Antibody side chains against a helix-turn-helix protein from Akkermansia glycaniphila

The site on this Akkermansia glycaniphila helix-turn-helix protein posed a mixed chemical problem. An antibody Fv had to cover a nonpolar patch of isoleucine and methionine, meet the exposed backbone where that helix ended, and accommodate a positively charged rim of lysine and arginine. All structures and outcomes here were computed predictions, and none was tested by experiment.

Target sequence: MEQKRIGLNIIGENLRRIRKSKKWTQTALIAHCQIMGWQLSRESLAKVETGLRRVNDAEVCLFAKVLRCPIDALMEGADEFLLAVARHGPDVS

Starting Fv: VH: QVQLQQSGPELEKPGASVKISCKASGYTFTSHGINWVKQSHGKSLEWIGLIQPFNGNPSYNQKFRGKATLTVDKSSSTAYMDLLSLTSEDSAVYFCARLSIDDLSADYWGSGTPVTVSS VL: DIELTQSPAIMSASPGEKVTMTCSASSSVNYVHWYQQKSGTSPKRWIYDNSKLASGVPGRFSGSGSGNSYSLTISSVEAEDDATYYCQQLHDTTFTFGSGTKVEIK

A model of the two together, with the target as the first chain:
Amino acid sequence: MEQKRIGLNIIGENLRRIRKSKKWTQTALIAHCQIMGWQLSRESLAKVETGLRRVNDAEVCLFAKVLRCPIDALMEGADEFLLAVARHGPDVS
Amino acid sequence: QVQLQQSGPELEKPGASVKISCKASGYTFTSHGINWVKQSHGKSLEWIGLIQPFNGNPSYNQKFRGKATLTVDKSSSTAYMDLLSLTSEDSAVYFCARLSIDDLSADYWGSGTPVTVSS
Amino acid sequence: DIELTQSPAIMSASPGEKVTMTCSASSSVNYVHWYQQKSGTSPKRWIYDNSKLASGVPGRFSGSGSGNSYSLTISSVEAEDDATYYCQQLHDTTFTFGSGTKVEIK
């Protein structure tokens, strides 16, 4: 039985859902990011959406602006994953 | 409030170049991109390109690659557009316009810089 | 490339009339912005994100639409509305302007 993989961000599933609700491809979202001045690659966006890349607070704000959604929409349903995703004190490698 | 003050009219001969300025005030210059737009007499608006002042990176409409060069000077809050190898087809009014980071519209416009290229 | 076709190209109206102009995209888009340009002046942002009025825009203006078709409506035109109205969109990495609708008030 495979163990569930712990994601590196809490927004990726909601980001994908909201993007698809607007009928945007990943390329379309990237075009908006690049025009805004955020040089996000399609590969990086794919990793964000699948939880394979961390997202900082500025990036959350930029995604919300691009998608014209409240930040809370990106955070929806994430409460149970917060401690698993958050980095803790002095790191162990 | 937000203002984009453009340089005055230009009269040039074919083959020359011209540099148009757009000085921004009333907001943090590095927070918003600057669009450049061409309007030939009696014609619609054409997007030339966009520059991001925080890092100086331009993006161009392919039609204007090699014709227009976009730069910024952060210390003077000024965006510039150079038009190269002028022809009569370059005669137009050129506008700068601020990019809204919230909706990507052109939310504030400069007054326009007329460029006339005479033979 | 997405093309924006505006119609009509020119229209006349008397004060108090309702006017509607359209902006048709060659492919589906999500957001359209509108600009008003009076003769001899620079454009002004008028309507953004399909239906939101820019600051200072009179309430007689409204925007609507989705997909391929967008509209700007003036419920009761006034003399000051004599202008050309341009739609604009972003899809891909470029901005595209429509051809414009010139509104002439008699």

Residues are numbered sequentially along each chain, without an antibody numbering scheme. At the start, heavy-chain L50 and L99 and light-chain L90 and F95 surrounded target I35, while heavy-chain Q52 hydrogen-bonded to its backbone. Heavy-chain I101 and L104 covered target M36. On the rim, heavy-chain D102 formed a salt bridge with target K65, as did light-chain D49 with target R68. Each mutant was built on, and compared with, the best design so far, called the template.

With heavy-chain I101→D/L104→Y and light-chain T93→I in place, the Fv was predicted to bind far more loosely. The original residues had rested on target M36, H32 and A31, but the mutant could not be placed reliably. Putting a carboxylate beside methionine may have been costly, though the swaps were not separated. The starting Fv remained the template.

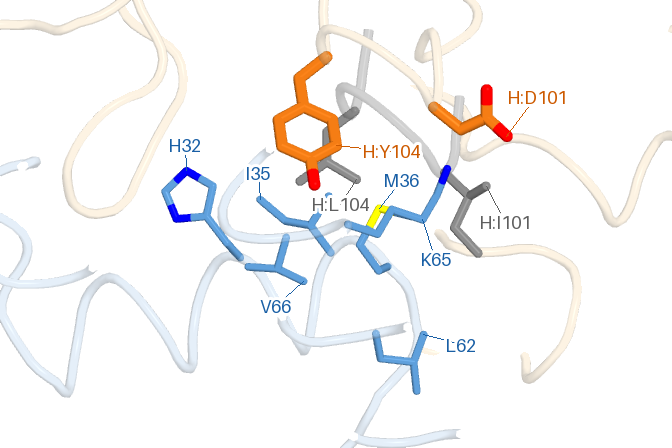
Heavy-chain I101→D/L104→Y near target H32, I35, M36 and K65, with old side chains gray, new ones orange and target residues blue. Throughout, dashed lines are the polar contacts of just the one model drawn; the text goes by what most predictions agree on, which may be fewer bonds.

For predicted binding, heavy-chain L104→F/A106→F was beneficial. In CDR-H3, F104 kept leucine's contacts with target H32 and M36 and also reached I35, whereas position 106 made no lasting contact before or after. The broad ring at 104 plausibly covered the nonpolar patch more fully, although an indirect contribution from F106 could not be excluded. This mutant became the template.

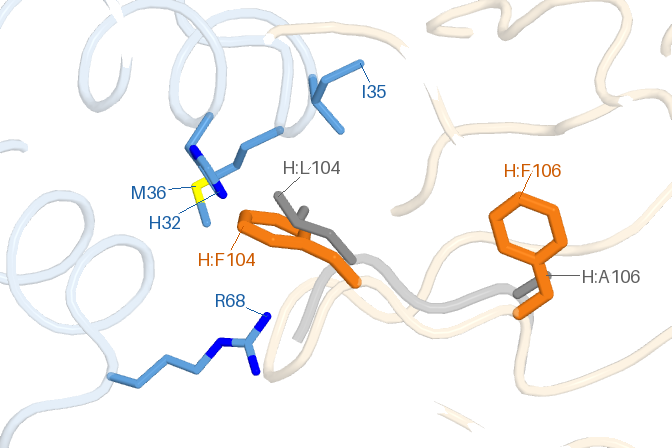
Heavy-chain L104→F/A106→F with target H32, I35, M36 and R68.

The mutant carrying heavy-chain D102→E and light-chain Y31→K was expected to bind more weakly than the template. Glutamate preserved the salt bridge to target K65. In CDR-L1, however, tyrosine had hydrogen-bonded to target K22 and lain against R68, and lysine replaced those contacts with a positive charge near that arginine. Neighbouring hydrogen bonds also disappeared, so repulsion was only one possible cause. Neither swap was kept.

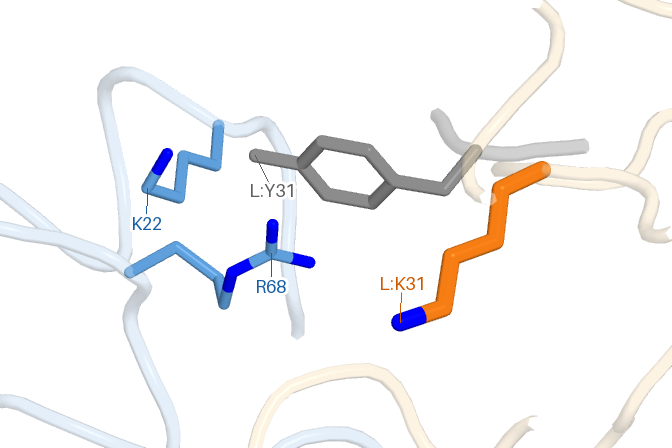
Light-chain Y31→K with target K22 and R68.

Heavy-chain F54→I/D102→N had essentially no effect on modelled binding. In CDR-H2, isoleucine only grazed target G37, where phenylalanine had packed, and in CDR-H3 asparagine turned the salt bridge with target K65 into a hydrogen bond. Neither ring nor charge seemed essential, unless opposing effects cancelled. The template stood.

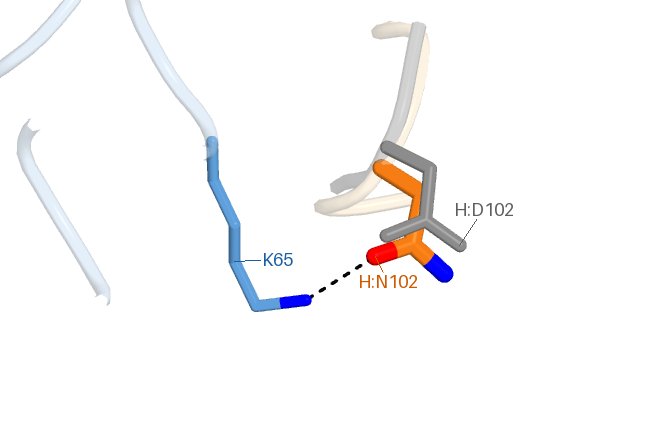
Heavy-chain D102→N beside target K65.

Heavy-chain Q52→I/F54→Y was computed to be an affinity-reducing change. Isoleucine still lay against target G37, but its hydrocarbon side chain could not reproduce glutamine's hydrogen bond to the I35 backbone. Tyrosine lost the G37 contact, and light-chain F95 came away from target I35. Losing the polar anchor may have loosened the surrounding packing. Both swaps were dropped.

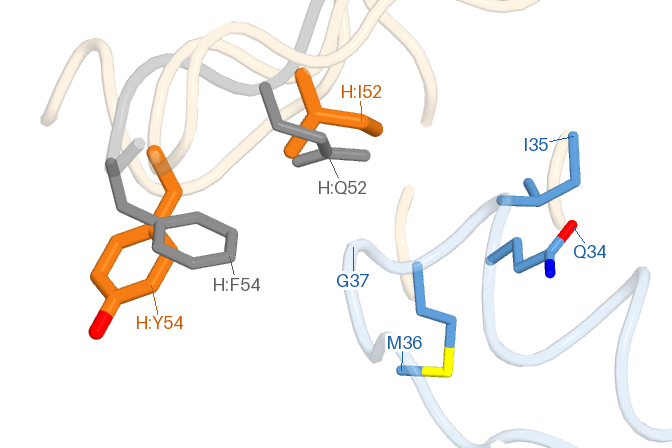
Heavy-chain Q52→I/F54→Y with target Q34, I35, M36 and G37.

Once heavy-chain Q52→N/D102→N and light-chain V29→I were introduced, the Fv was predicted to bind more loosely. The shorter amide at 52 bonded to the backbone of target M36 instead of I35, and heavy-chain F54 left target G37, suggesting a shifted CDR-H2. Heavy-chain N102 again hydrogen-bonded to target K65, while light-chain position 29 stayed out of steady contact. The template was retained.

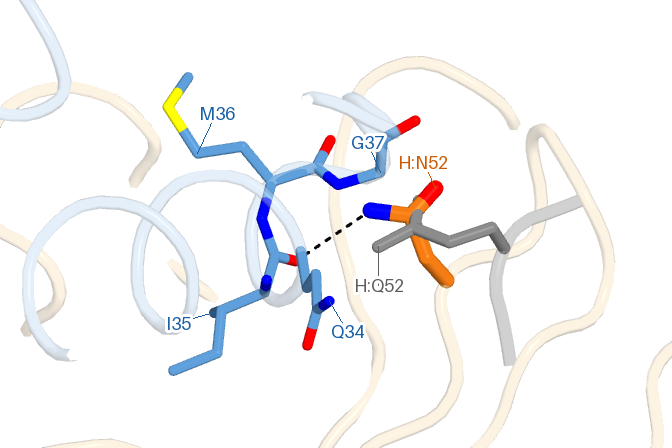
Heavy-chain Q52→N beside target Q34 through G37.

As far as computed binding went, heavy-chain I101→S/D103→W with light-chain Y31→T was detrimental. Serine, like isoleucine in this template, only brushed the target. Tryptophan exchanged a backbone hydrogen bond to target R68 for packing, and the adjacent heavy-chain D102 lost its salt bridge. Threonine hydrogen-bonded to target R68 in place of K22. The new arginine contacts apparently did not repay the losses, and the mutant was set aside.

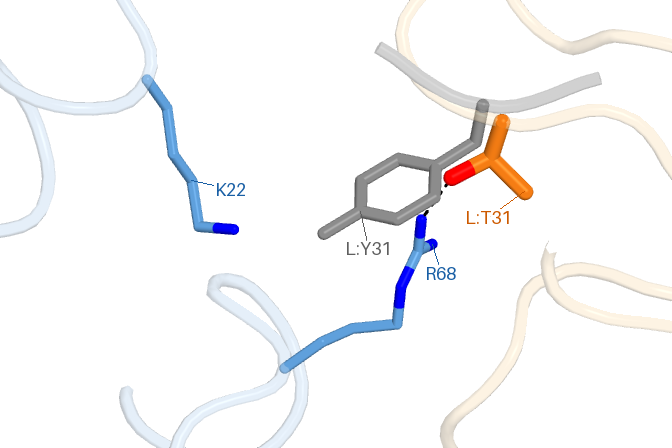
Light-chain Y31→T with target K22 and R68.

Light-chain N30→Q/F95→L was expected to give weaker binding than the template. Glutamine kept the hydrogen bond to target W24 and added packing against K22, but in CDR-L3 leucine lost phenylalanine's hold on target I35. That gap looked the likelier cause, though this pair alone could not show it. Neither swap went forward.

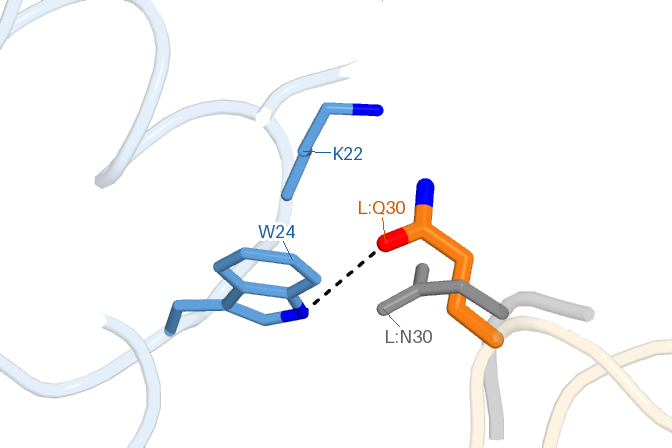
Light-chain N30→Q with target K22 and W24.

Heavy-chain Q52→N alone was strongly unfavorable for predicted binding. Glutamine had reached the backbone of target I35 and rested on G37, whereas the mutant yielded no dependable bound arrangement. Asparagine offers the same amide one methylene shorter, so reach probably mattered. The contacts did not explain why the earlier combination containing this swap suffered less. Glutamine stayed.

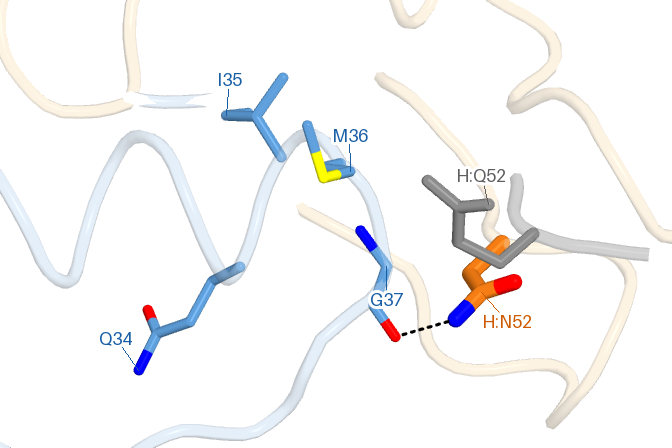
Heavy-chain Q52→N with target Q34, I35, M36 and G37.

Light-chain D92→G was modelled as an affinity-neutral change. Aspartate and glycine both merely skimmed target A31 and I35, so this CDR-L3 side chain seemed to contribute little. The template kept its aspartate.

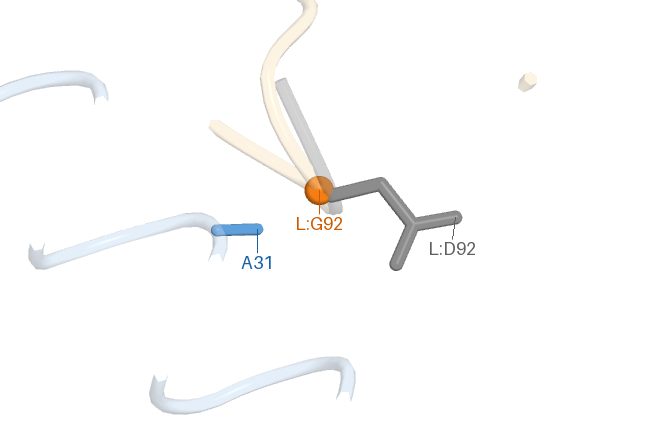
Light-chain D92→G near target A31.

With light-chain F95→L as its only swap, the Fv was predicted to hold the target more loosely. Leucine again failed to maintain contact with target I35, and light-chain T93 lost its packing there too. This isolated the cost of the swap and suggested that the position needed the ring's size and shape as well as nonpolar character. Phenylalanine was retained.

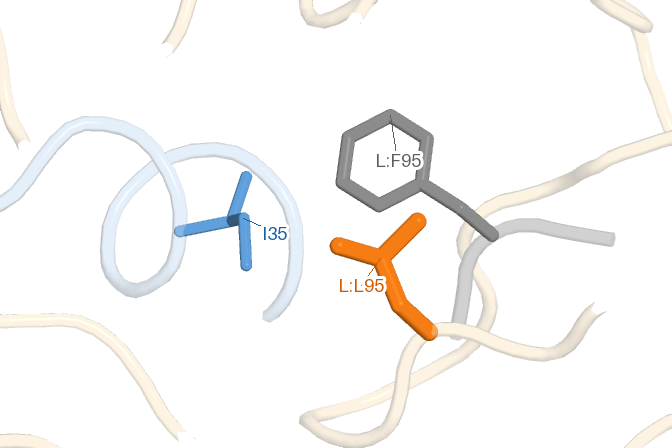
Light-chain F95→L beside target I35.

In terms of modelled binding, heavy-chain L50→I/F54→L with light-chain Y31→R was beneficial. Isoleucine stayed on target I35, now joined by heavy-chain framework residue W47, and heavy-chain I101 settled onto target M36, although the new leucine left G37. Arginine gave up tyrosine's hydrogen bond to target K22 for one to the V66 backbone and lay along R68 despite their shared charge. Better nonpolar packing and the backbone bond may have outweighed that repulsion, but no single swap could be credited. All three entered the template.

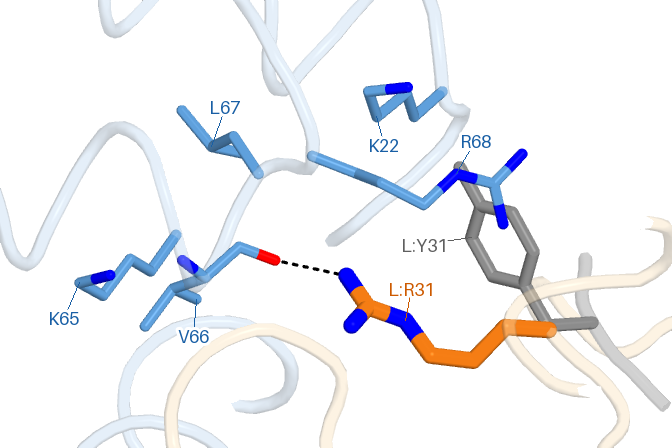
Light-chain Y31→R with target K22, K65, V66, L67 and R68.

The heavy-chain I101→L mutant was expected to bind more weakly than this new template. Isoleucine had touched both target M36 and K65, while leucine kept only M36. Heavy-chain F104 also lost target V66, and light-chain N30 lost a backbone hydrogen bond to target R68. Since the two side chains are isomers, branching presumably affected how CDR-H3 sat. Isoleucine stayed.

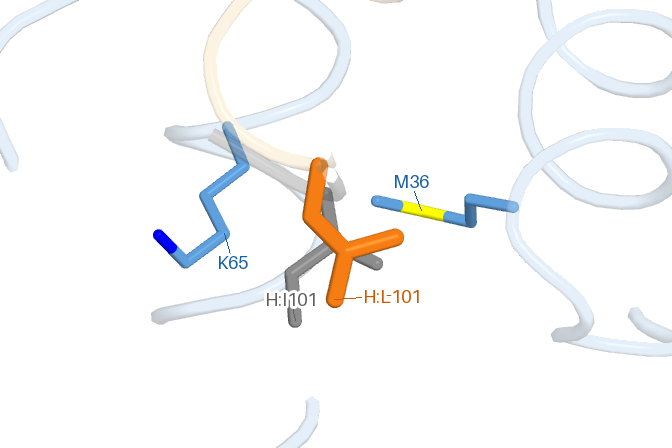
Heavy-chain I101→L with target M36 and K65.

Heavy-chain I101→W with light-chain R31→N/L90→S was unfavorable for computed binding. Tryptophan kept isoleucine's contacts and extended to target L62. Asparagine, however, lost the bond to the target V66 backbone and scarcely reached R68, and serine traded packing on target H32 for a backbone hydrogen bond. Other contacts formed, but light-chain N30 let go of target W24 and R68, so a loosened CDR-L1 may have outweighed them. The template was unchanged.

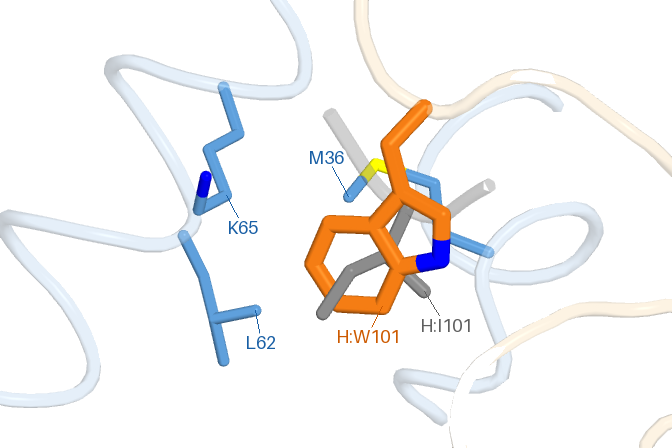
Heavy-chain I101→W with target M36, L62 and K65.

Heavy-chain Q52→T/L99→M with light-chain R31→M was predicted to reduce affinity. Methionine at 99 packed against target M36, which leucine had only grazed. Yet threonine lost the hydrogen bond to the target I35 backbone, and methionine at 31 lost the one to V66, along with most contact with R68. Added nonpolar contact seemed a poor substitute for these anchors, and the swaps were discarded.

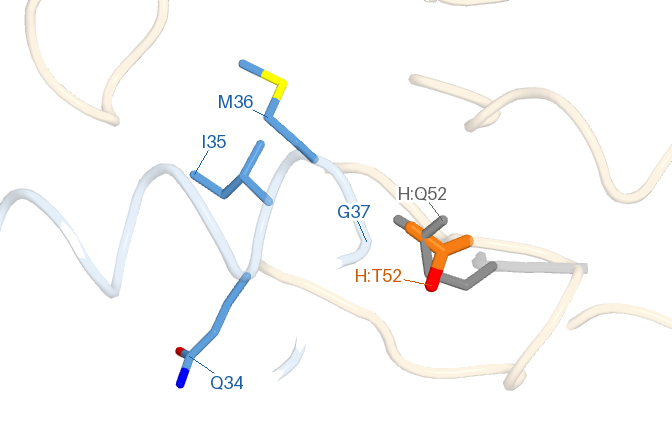
Heavy-chain Q52→T beside target Q34 through G37.

Once it carried heavy-chain Q52→R and light-chain N30→L/N50→Q, the Fv was modelled as binding more loosely. Arginine preserved the bond to the target I35 backbone and added one to Q34. Leucine stayed on target W24 but lost the backbone hydrogen bond to R68, and glutamine in CDR-L2 gave up a faint R68 contact. Light-chain K52 also brought its positive charge near target R68, and heavy-chain I101 left target M36. These costs may have masked any local gain, and the template stood.

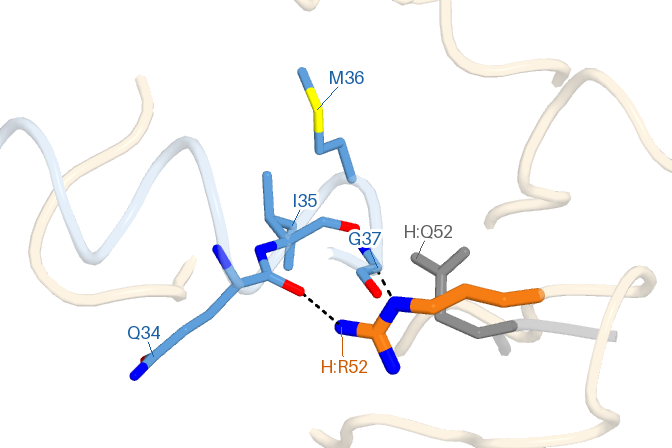
Heavy-chain Q52→R with target Q34, I35, M36 and G37.

For expected binding, heavy-chain D102→N on its own was beneficial. The salt bridge to target K65 became a hydrogen bond. Light-chain R31 gained a bond to the target K65 backbone, and light-chain N30 bonded to target K22 while exchanging its backbone bond to R68 for packing. Exposed salt bridges often yield little once desolvation is paid for, and the neutral amide may have let CDR-L1 settle better. Its earlier appearances had involved other swaps and an older template. Here it was kept.

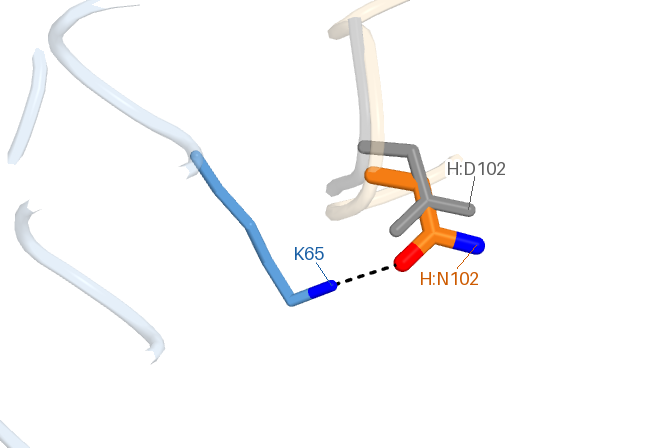
Heavy-chain D102→N with target K65.

Heavy-chain N55→Y/I101→L with light-chain L90→Q was expected to bind far more weakly than the template. Beforehand, the asparagine had skimmed target Q39, the isoleucine had covered M36, and the leucine had lain against H32 and I35. No trustworthy complex emerged afterwards. Heavy-chain I101→L had already hurt alone, and a polar amide beside target I35 may have compounded it, but the shares were unknown. The swaps were not adopted.

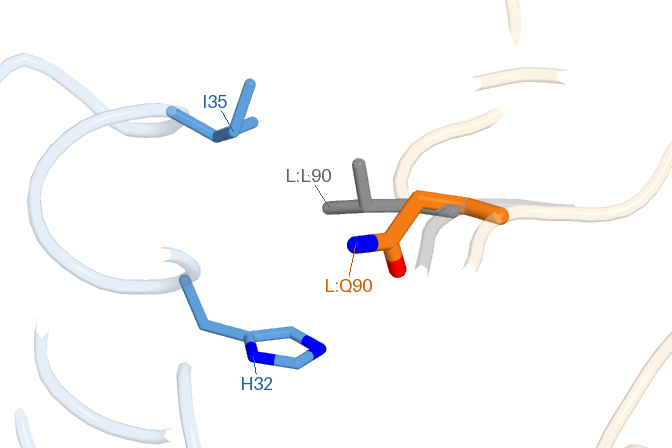
Light-chain L90→Q with target H32 and I35.

The best design overall carried heavy-chain L50→I/F54→L/D102→N/L104→F/A106→F and light-chain Y31→R. It was predicted to bind far better than the starting Fv, with moderate confidence in its modelled interface.

Final Fv: VH: QVQLQQSGPELEKPGASVKISCKASGYTFTSHGINWVKQSHGKSLEWIGIIQPLNGNPSYNQKFRGKATLTVDKSSSTAYMDLLSLTSEDSAVYFCARLSINDFSFDYWGSGTPVTVSS VL: DIELTQSPAIMSASPGEKVTMTCSASSSVNRVHWYQQKSGTSPKRWIYDNSKLASGVPGRFSGSGSGNSYSLTISSVEAEDDATYYCQQLHDTTFTFGSGTKVEIK

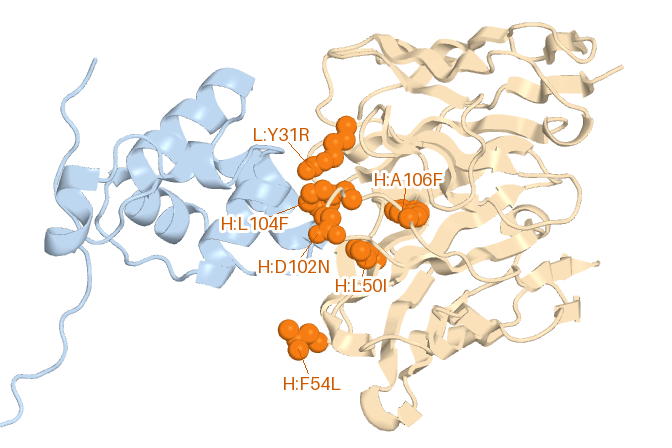
The whole final complex, with the target pale blue, the Fv pale orange and side chains that differ from the start as orange spheres.

The predictions favored a closely fitted nonpolar cover over target I35 and M36. Single swaps supported phenylalanine at light-chain 95 and isoleucine at heavy-chain 101, each over leucine. Phenylalanine at heavy-chain 104 belonged to an improving pair, and heavy-chain W47 and L99 and light-chain L90 and T93 completed the cover. At the helix end, they favored glutamine at heavy-chain 52, bonded to the target I35 backbone, and every mutant that replaced it fared worse. Heavy-chain 54 and light-chain 92 appeared more tolerant.

Along the basic rim, the predictions favored well-placed hydrogen bonds over simple charge matching: asparagine at heavy-chain 102 for target K65, asparagine at light-chain 30 for target K22 and W24, and arginine at light-chain 31 for the nearby target backbone, the latter two judged only in combinations. Light-chain D49 supplied a salt bridge to target R68 and was never varied. The changes to avoid, on this computed evidence, were shortening the side chains that reached the target backbone, thinning the packing around target I35 and, less certainly, putting polar or charged groups into the nonpolar cover.